Designing a nanobody against Arabidopsis BUB3.3

The target was the mitotic checkpoint protein BUB3.3 of Arabidopsis thaliana: MSGDRLEFENPIEDAVSRLRFSPQSNNLLVASWDSYLRLYDVESSSLSLELNSQAALLDCCFENESTSFTSGSDGFIRRYDLNAGTVDTIGRHDDISTSIVYSYEKGEVISTGFDEKIKFWDTRQRESLVFSTDAGGAVGCVTVSGNNLVVCVDASMHIYDLRNLDEAFQSYASQVEVPIRCITSVPYSRGYAVGSVDGRVAVDFPNTSCSSEIKYSFRCHPKSRNGRLDGVCINAIEFSPCGSGTFVTGDNEGYVISWNAKSRRRLNELPRYSNSIASLAFDHTGELLAIASSHTYQDAKEKEEAPQVFIHRL

The starting binder was this nanobody, numbered sequentially rather than by an antibody scheme: QVQLQESGGGLVQPGGSLRLSCAASGFTFSSYSMSWVRQAPGEGREWVSSISWSGGSTYYADSVKGRFTIARDNVKNTLYLLMDSLKSDDTAVYYCAKHSYGLPWSRFDYWGQGTQVTVSS

Structure prediction before any mutation:
Amino acid sequence: MSGDRLEFENPIEDAVSRLRFSPQSNNLLVASWDSYLRLYDVESSSLSLELNSQAALLDCCFENESTSFTSGSDGFIRRYDLNAGTVDTIGRHDDISTSIVYSYEKGEVISTGFDEKIKFWDTRQRESLVFSTDAGGAVGCVTVSGNNLVVCVDASMHIYDLRNLDEAFQSYASQVEVPIRCITSVPYSRGYAVGSVDGRVAVDFPNTSCSSEIKYSFRCHPKSRNGRLDGVCINAIEFSPCGSGTFVTGDNEGYVISWNAKSRRRLNELPRYSNSIASLAFDHTGELLAIASSHTYQDAKEKEEAPQVFIHRL
Amino acid sequence: QVQLQESGGGLVQPGGSLRLSCAASGFTFSSYSMSWVRQAPGEGREWVSSISWSGGSTYYADSVKGRFTIARDNVKNTLYLLMDSLKSDDTAVYYCAKHSYGLPWSRFDYWGQGTQVTVSS
Repeated sequence: MSGDRLEFENPIEDAVSRLRFSPQSNNLLVASWDSYLRLYDVESSSLSLELNSQAALLDCCFENESTSFTSGSDGFIRRYDLNAGTVDTIGRHDDISTSIVYSYEKGEVISTGFDEKIKFWDTRQRESLVFSTDAGGAVGCVTVSGNNLVVCVDASMHIYDLRNLDEAFQSYASQVEVPIRCITSVPYSRGYAVGSVDGRVAVDFPNTSCSSEIKYSFRCHPKSRNGRLDGVCINAIEFSPCGSGTFVTGDNEGYVISWNAKSRRRLNELPRYSNSIASLAFDHTGELLAIASSHTYQDAKEKEEAPQVFIHRL
Repeated sequence: QVQLQESGGGLVQPGGSLRLSCAASGFTFSSYSMSWVRQAPGEGREWVSSISWSGGSTYYADSVKGRFTIARDNVKNTLYLLMDSLKSDDTAVYYCAKHSYGLPWSRFDYWGQGTQVTVSS
């Protein structure tokens, strides 16, 4: 296994659901099923704070250096004041809330849940909930880029224009043709990369007129390998922010593999981690990769050893 | 102290119906997912069905889809399994299980004592 293991004053006691670096610093959020949101200062190698909630945390995001949000198994959307070390609720889904992202273009928090709703929250307003719409099905994952919100339902990407939310979403079928497990935006284009439950990656360019933006897909583990690695779920996919086309995948067998989306080449594979790879995050410079080696509860055969977080230097 | 008490099992003919109940106490029932798991003689435990904390999401093993219905009453703190079109293969001890969280795929942390269902032809 590769990278420096983070040490926590109170050990992580259940699955890590999401790692997020700040867009402006090396502060790392760690959301866990053990109900804690943890803020780790990677520069000083120290835990800055941990804040307890009453539910498994399933996703998190930064608004800025002092404010973050989580979605949880009880449907509550929680706001964290990272300076004061406090947490409050701003609203709730009618079932599990699985994903939460922040839109800098709108200045709003966007959450999705098993109630098949997409909810928009603006904490600058007296009433935080400012809009709600149907996702068109159970949401598996979400990404936001500029004025586009992409919500994955089964094998489809439902694309919303944040400037005109009254319009119906556009549905775009993924090349993987099986449920999408993870999605990320391509940082140098209007494209998206998705990872599937059966071990495939697709890079798609919905609504492109650029002739060099040609969609493609591949298996992370070629079929010529032992069938043991065929169909291994891709839990995480993330682009380096530096524009080189480098992205990483993390899977249920503990493999972290780097790729180049422009050359379509497999670049490198880290030594296998002991648990599944539950989450990956690049810092804002692309020099650090945070790696969560943790069970995900997506496969009954997963090992459930103690969850660990590593910082790999690139 | 968490307690889960199953009831409603019994002897039934093939094609018959039963309703199992699980009375829950010692925890906030409406905050947690619940499941039914069964164990036939000489077999390992087999997951049957799960339900989210709100009751809004339900999941079934392929072997019972279309025949069994999981439900919960968060006012009465009771989990149910409605079993229709019973087959001899459904003969087992049925256990109520509490998940660690409101998610229907999280770990089980507590189990009931089980109730016997016997389908004899």

All structures and binding outcomes here were computed, and none was tested by experiment.

The first mutant, with S30D and S33A in the binder's CDR1 loop, was predicted to bind about as strongly as the starting design, which had no reliably modelled pose. The backbone of Asp30 formed a hydrogen bond to target Arg92, while Ala33 found no lasting partner. The starting design remained the template, the sequence on which further swaps were made.

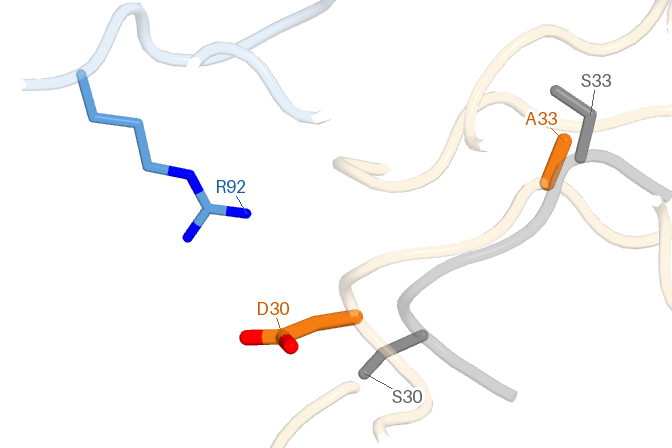
The S30D and S33A swaps are shown with target Arg92, with old side chains in gray, new ones in orange and target residues in blue. Dashes in these pictures mark polar contacts in a single prediction; the text counts only contacts that most of the models share.

Predicted binding, given S33A and S35N in CDR1, probably dropped. This mutant could not be placed on the target with confidence either, so no contacts explained the result. Neither swap was kept.

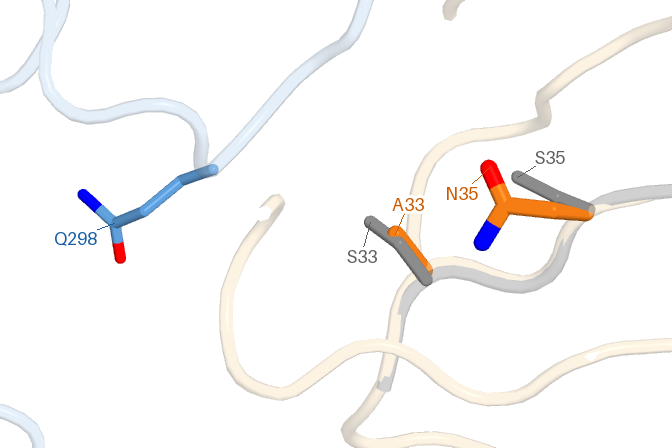
S33A and S35N are shown with target Gln298, the old binder overlaid on the new pose.

With W53A in CDR2 and W105Y in CDR3 installed, the nanobody was modelled as probably an inferior binder. Both swaps reduced the aromatic surface available for packing, but the pose stayed uncertain and the cause could not be traced. Both tryptophans were retained.

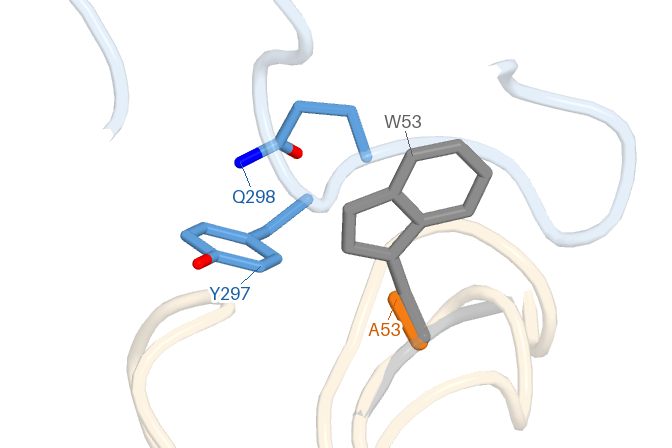
W53A is shown with target Tyr297 and Gln298, the old binder overlaid on the new pose.

Next came S100K and L103I in CDR3. The verdict was a large predicted gain. A defined pose emerged, in which Ile103 rested against target Trp33, Leu58, Ser73 and Ile96, a mostly nonpolar patch suited to a branched hydrocarbon side chain. Lys100 only grazed the oppositely charged target Asp14. Neither swap was tested alone, so the credit belonged to the pair, and this mutant became the template.

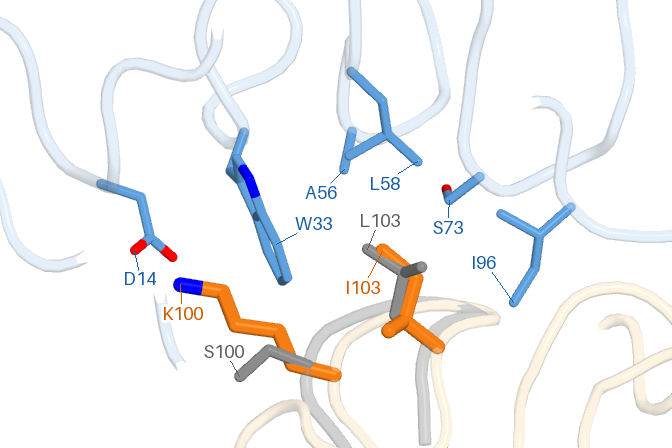
L103I and S100K are shown with target Asp14, Trp33, Leu58, Ser73 and Ile96.

The mutant combining S33A, Y59W and S106A was predicted to bind far more strongly. In CDR2, Tyr59 had only brushed target Phe114, whereas the larger Trp59 packed against it. In CDR3, Ala106 settled onto target Trp33, which Ser106 had hardly reached. Binder position 33 made no steady contact before or after.

Elsewhere, binder Trp53 and Ser54 gained hydrogen bonds to target Asp95, and Ser57 gained one to the backbone of target Phe114. Trp53 left target Arg92, and binder Tyr101 lost its bond to the backbone of target Trp33. Better coverage of the two target aromatic rings plausibly helped, and all three swaps entered the template.

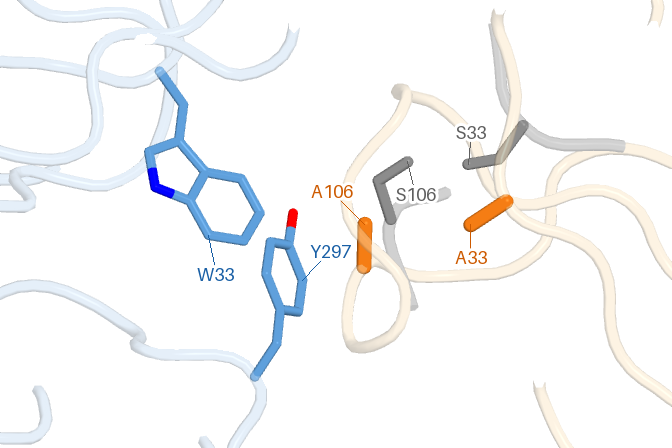
S106A and S33A are shown with target Trp33 and Tyr297.

Computed binding, given S57T, W59F and I103V, fell slightly. Thr57 stayed against target Phe114 but traded the bond to its backbone for bonds to target Asp95, while binder Trp53 and Ser54 each lost one to that aspartate. The smaller Phe59 no longer held Phe114, and the shorter Val103 lost touch with target Leu58. Thinner packing may have caused the decline, and the template was unchanged.

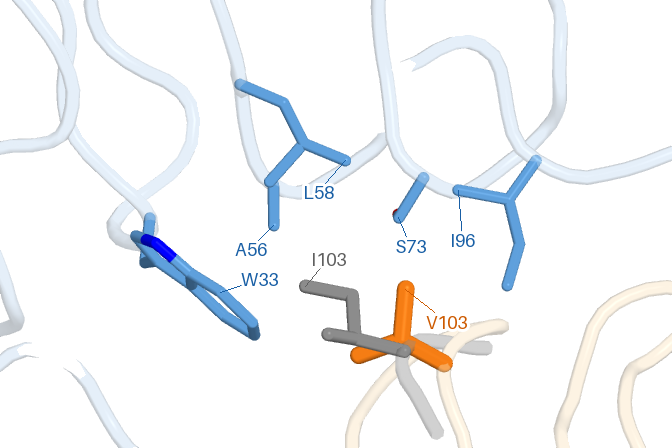
I103V is shown with target Trp33, Ala56, Leu58, Ser73 and Ile96.

With R107M alone installed in CDR3, the nanobody was expected to be an inferior binder. Arg107 had lain against target Tyr297 and Glu304, forming a salt bridge with the glutamate. Methionine preserved the tyrosine contact but had no charge to offer Glu304. The salt bridge between binder Lys100 and target Asp14 was among other contacts lost. The position appeared to need a positive charge as well as length, and Arg107 stayed.

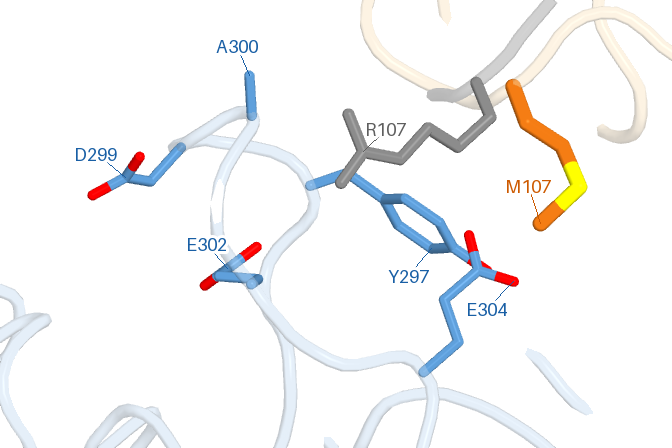
R107M is shown with target Tyr297, Asp299, Glu302 and Glu304.

For S57T with A106M, the computed verdict was a loss. Thr57 kept the serine's contacts with target Phe114 and added target Ala138. Met106 gave up the alanine's packing against target Trp33 and instead made a main-chain hydrogen bond with target Tyr297, while binder Trp105 lost contact with target Ile96. Methionine may have been too bulky for the space beside Trp33, although the threonine could also have contributed. Both were discarded.

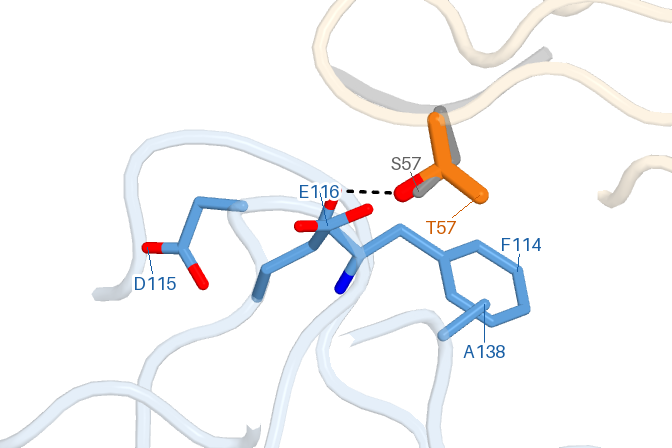
S57T is shown with target Phe114, Asp115, Glu116 and Ala138.

The mutant carrying G56K and S57I in CDR2 was predicted to bind more strongly. Gly56 had merely skimmed the target, whereas Lys56 lay along target Asp115 and Glu116. That acidic surface should suit a positive side chain, although no salt bridge was seen. Ile57 gave up the serine's hydrogen bond but spread across target Phe114, Glu116 and Ala138. The added packing seemed to outweigh that lost bond and those from binder Trp53 and Ser54 to target Asp95 and Asp94. Both swaps joined the template.

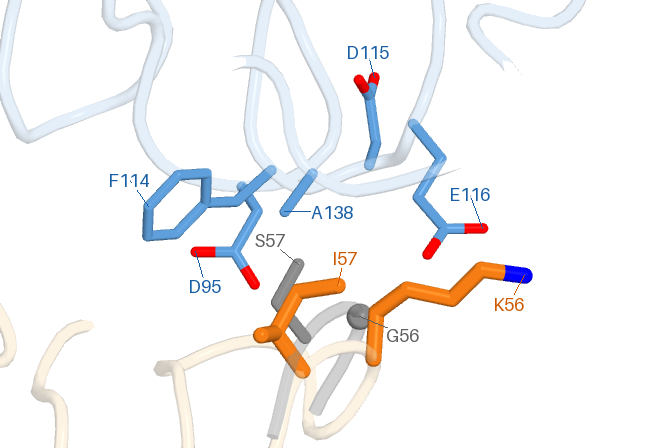
S57I and G56K are shown with target Asp95, Phe114, Asp115, Glu116 and Ala138.

Modelled binding, given I57S and W59F, stayed about level. Ser57 surrendered the contacts with target Glu116 and Ala138 but recovered its bond to the backbone of target Phe114, and this time Phe59 stayed against Phe114. Hydrogen bonding apparently could stand in for packing at position 57. This hinted that Lys56 had mattered in the previous gain, though the accompanying W59F prevented a clean comparison. The template kept Ile57 and Trp59.

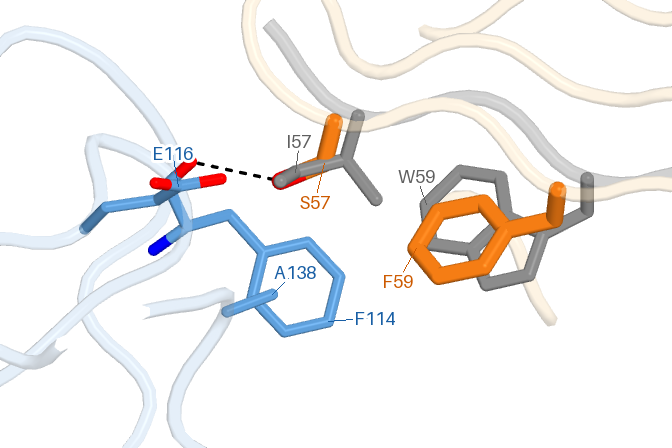
I57S and W59F are shown with target Phe114, Glu116 and Ala138.

With I57V installed, the nanobody was predicted to be a roughly equivalent binder. Valine, one carbon smaller, still met target Phe114 but no longer reached Glu116 or Ala138, and binder Lys56 lost contact with target Asp115. Those contacts therefore seemed dispensable. With nothing gained, the template stood.

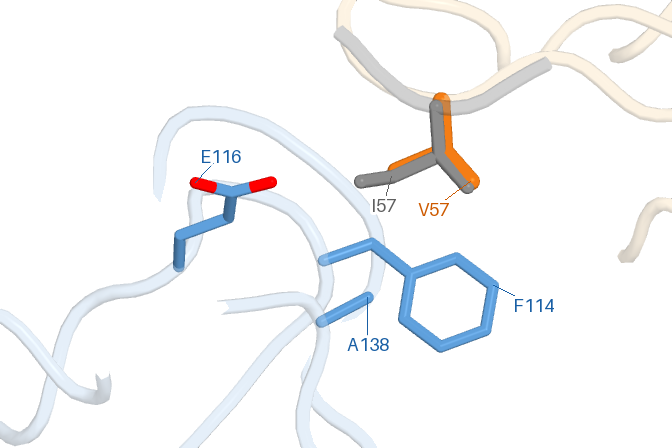
I57V is shown with target Phe114, Glu116 and Ala138.

S52T, I57T and W59F were then combined in CDR2. The verdict was a predicted loss. Thr52 kept the serine's hydrogen bond to target Asp95 and added packing against Asp95 and Ile96. Thr57 bonded to the backbone of target Phe114 but lacked the isoleucine's reach, and Phe59 still touched Phe114. Nearby, binder Trp53 lost target Ile96, Pro104 lost Phe114, and the backbone of Ser54 lost its bond to Asp95. The extra methyl group at position 52 may have displaced these neighbours, but its effect was not isolated. None of the swaps was adopted.

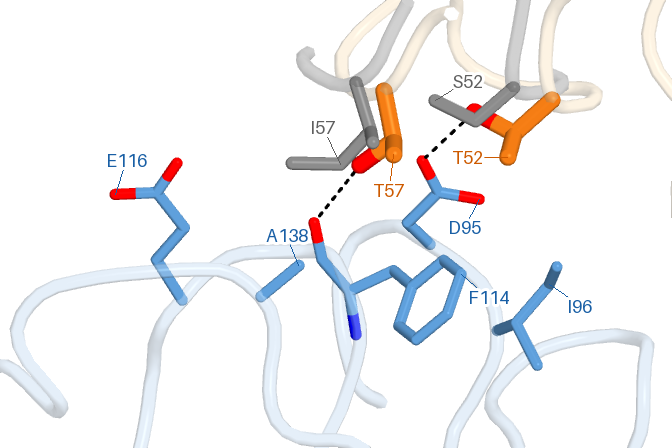
I57T and S52T are shown with target Asp95, Ile96, Phe114, Glu116 and Ala138.

The S52H and P104V mutant was predicted to bind far less strongly. In the template, Ser52 had bonded to target Asp95, and Pro104 had sat against target Ile96 and Phe114. With both replaced, no dependable pose remained. Histidine may have crowded a site fitted to serine, or losing the proline ring may have loosened CDR3, but the two effects could not be separated. The template was retained.

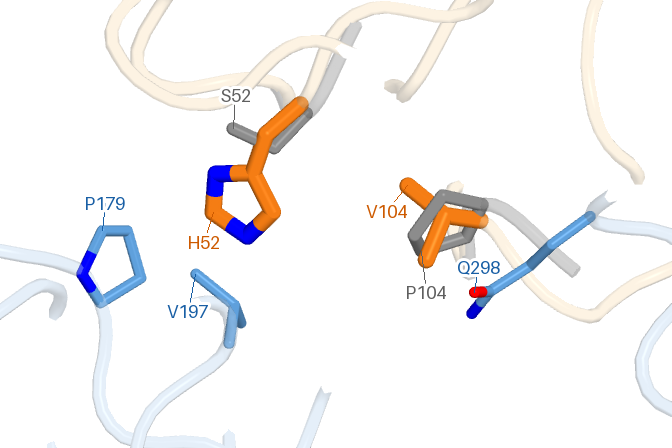
P104V and S52H are shown with target Pro179, Val197 and Gln298, the old binder overlaid on the new pose.

Expected binding, given I57V and the framework swap K65R, stayed about level. Val57 touched target Phe114 and Ala138 but not Glu116, and neither lysine nor arginine at binder position 65 made lasting contact with the target. The result agreed with that of I57V alone, and neither swap was carried forward.

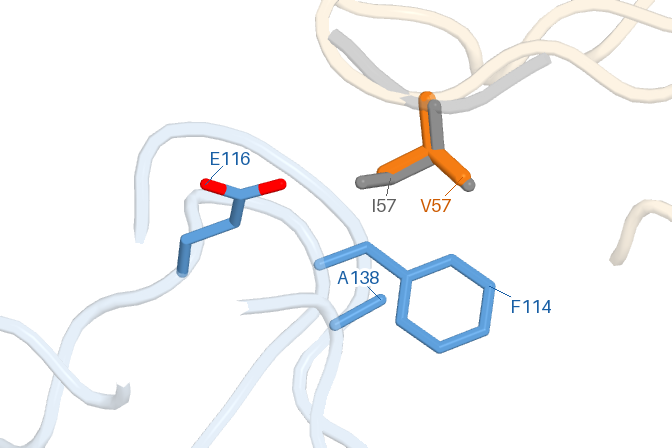
The I57V swap of this mutant is shown with target Phe114, Glu116 and Ala138.

The best design overall carried S33A, G56K, S57I, Y59W, S100K, L103I and S106A. It had a confidently modelled interface and was predicted to bind far better than the starting nanobody.

Its sequence was: QVQLQESGGGLVQPGGSLRLSCAASGFTFSSYAMSWVRQAPGEGREWVSSISWSGKITWYADSVKGRFTIARDNVKNTLYLLMDSLKSDDTAVYYCAKHKYGIPWARFDYWGQGTQVTVSS

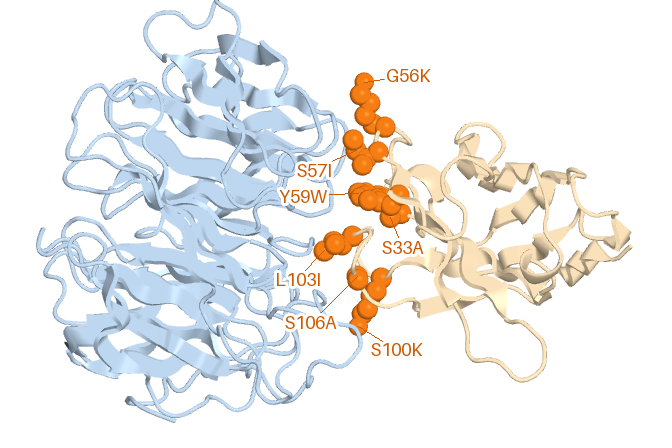
The whole final complex is shown with the target in pale blue, the binder in pale orange and the side chains that differ from the start as orange spheres.

Taken together, the predictions favored a binder that covered target Trp33, Ile96 and Phe114 with nonpolar side chains. Ile103, Pro104, Trp105 and a small Ala106 did this from CDR3, joined by Trp59 from CDR2. Binder position 57 also met Phe114 and was more tolerant, accepting isoleucine, valine or, alongside Phe59, serine.

Around that core, the predictions favored polar and positive partners for the target's acidic residues. Binder Ser52 and Ser54 offered small hydroxyl side chains to target Asp95, with Trp53 packed alongside, and binder Tyr101 bonded to target Asp14. Lys56 lay against target Asp115 and Glu116, and Arg107 paired with target Glu304. Binder Ala33 and Lys100 arrived with successful combinations but were not among the main final contacts.

The clearest thing to avoid was trading Arg107 for uncharged methionine. On the evidence of combined swaps only, the predictions also disfavored larger side chains at binder positions 52 and 106, replacing Pro104, shrinking positions 59 and 103 together, and threonine at position 57.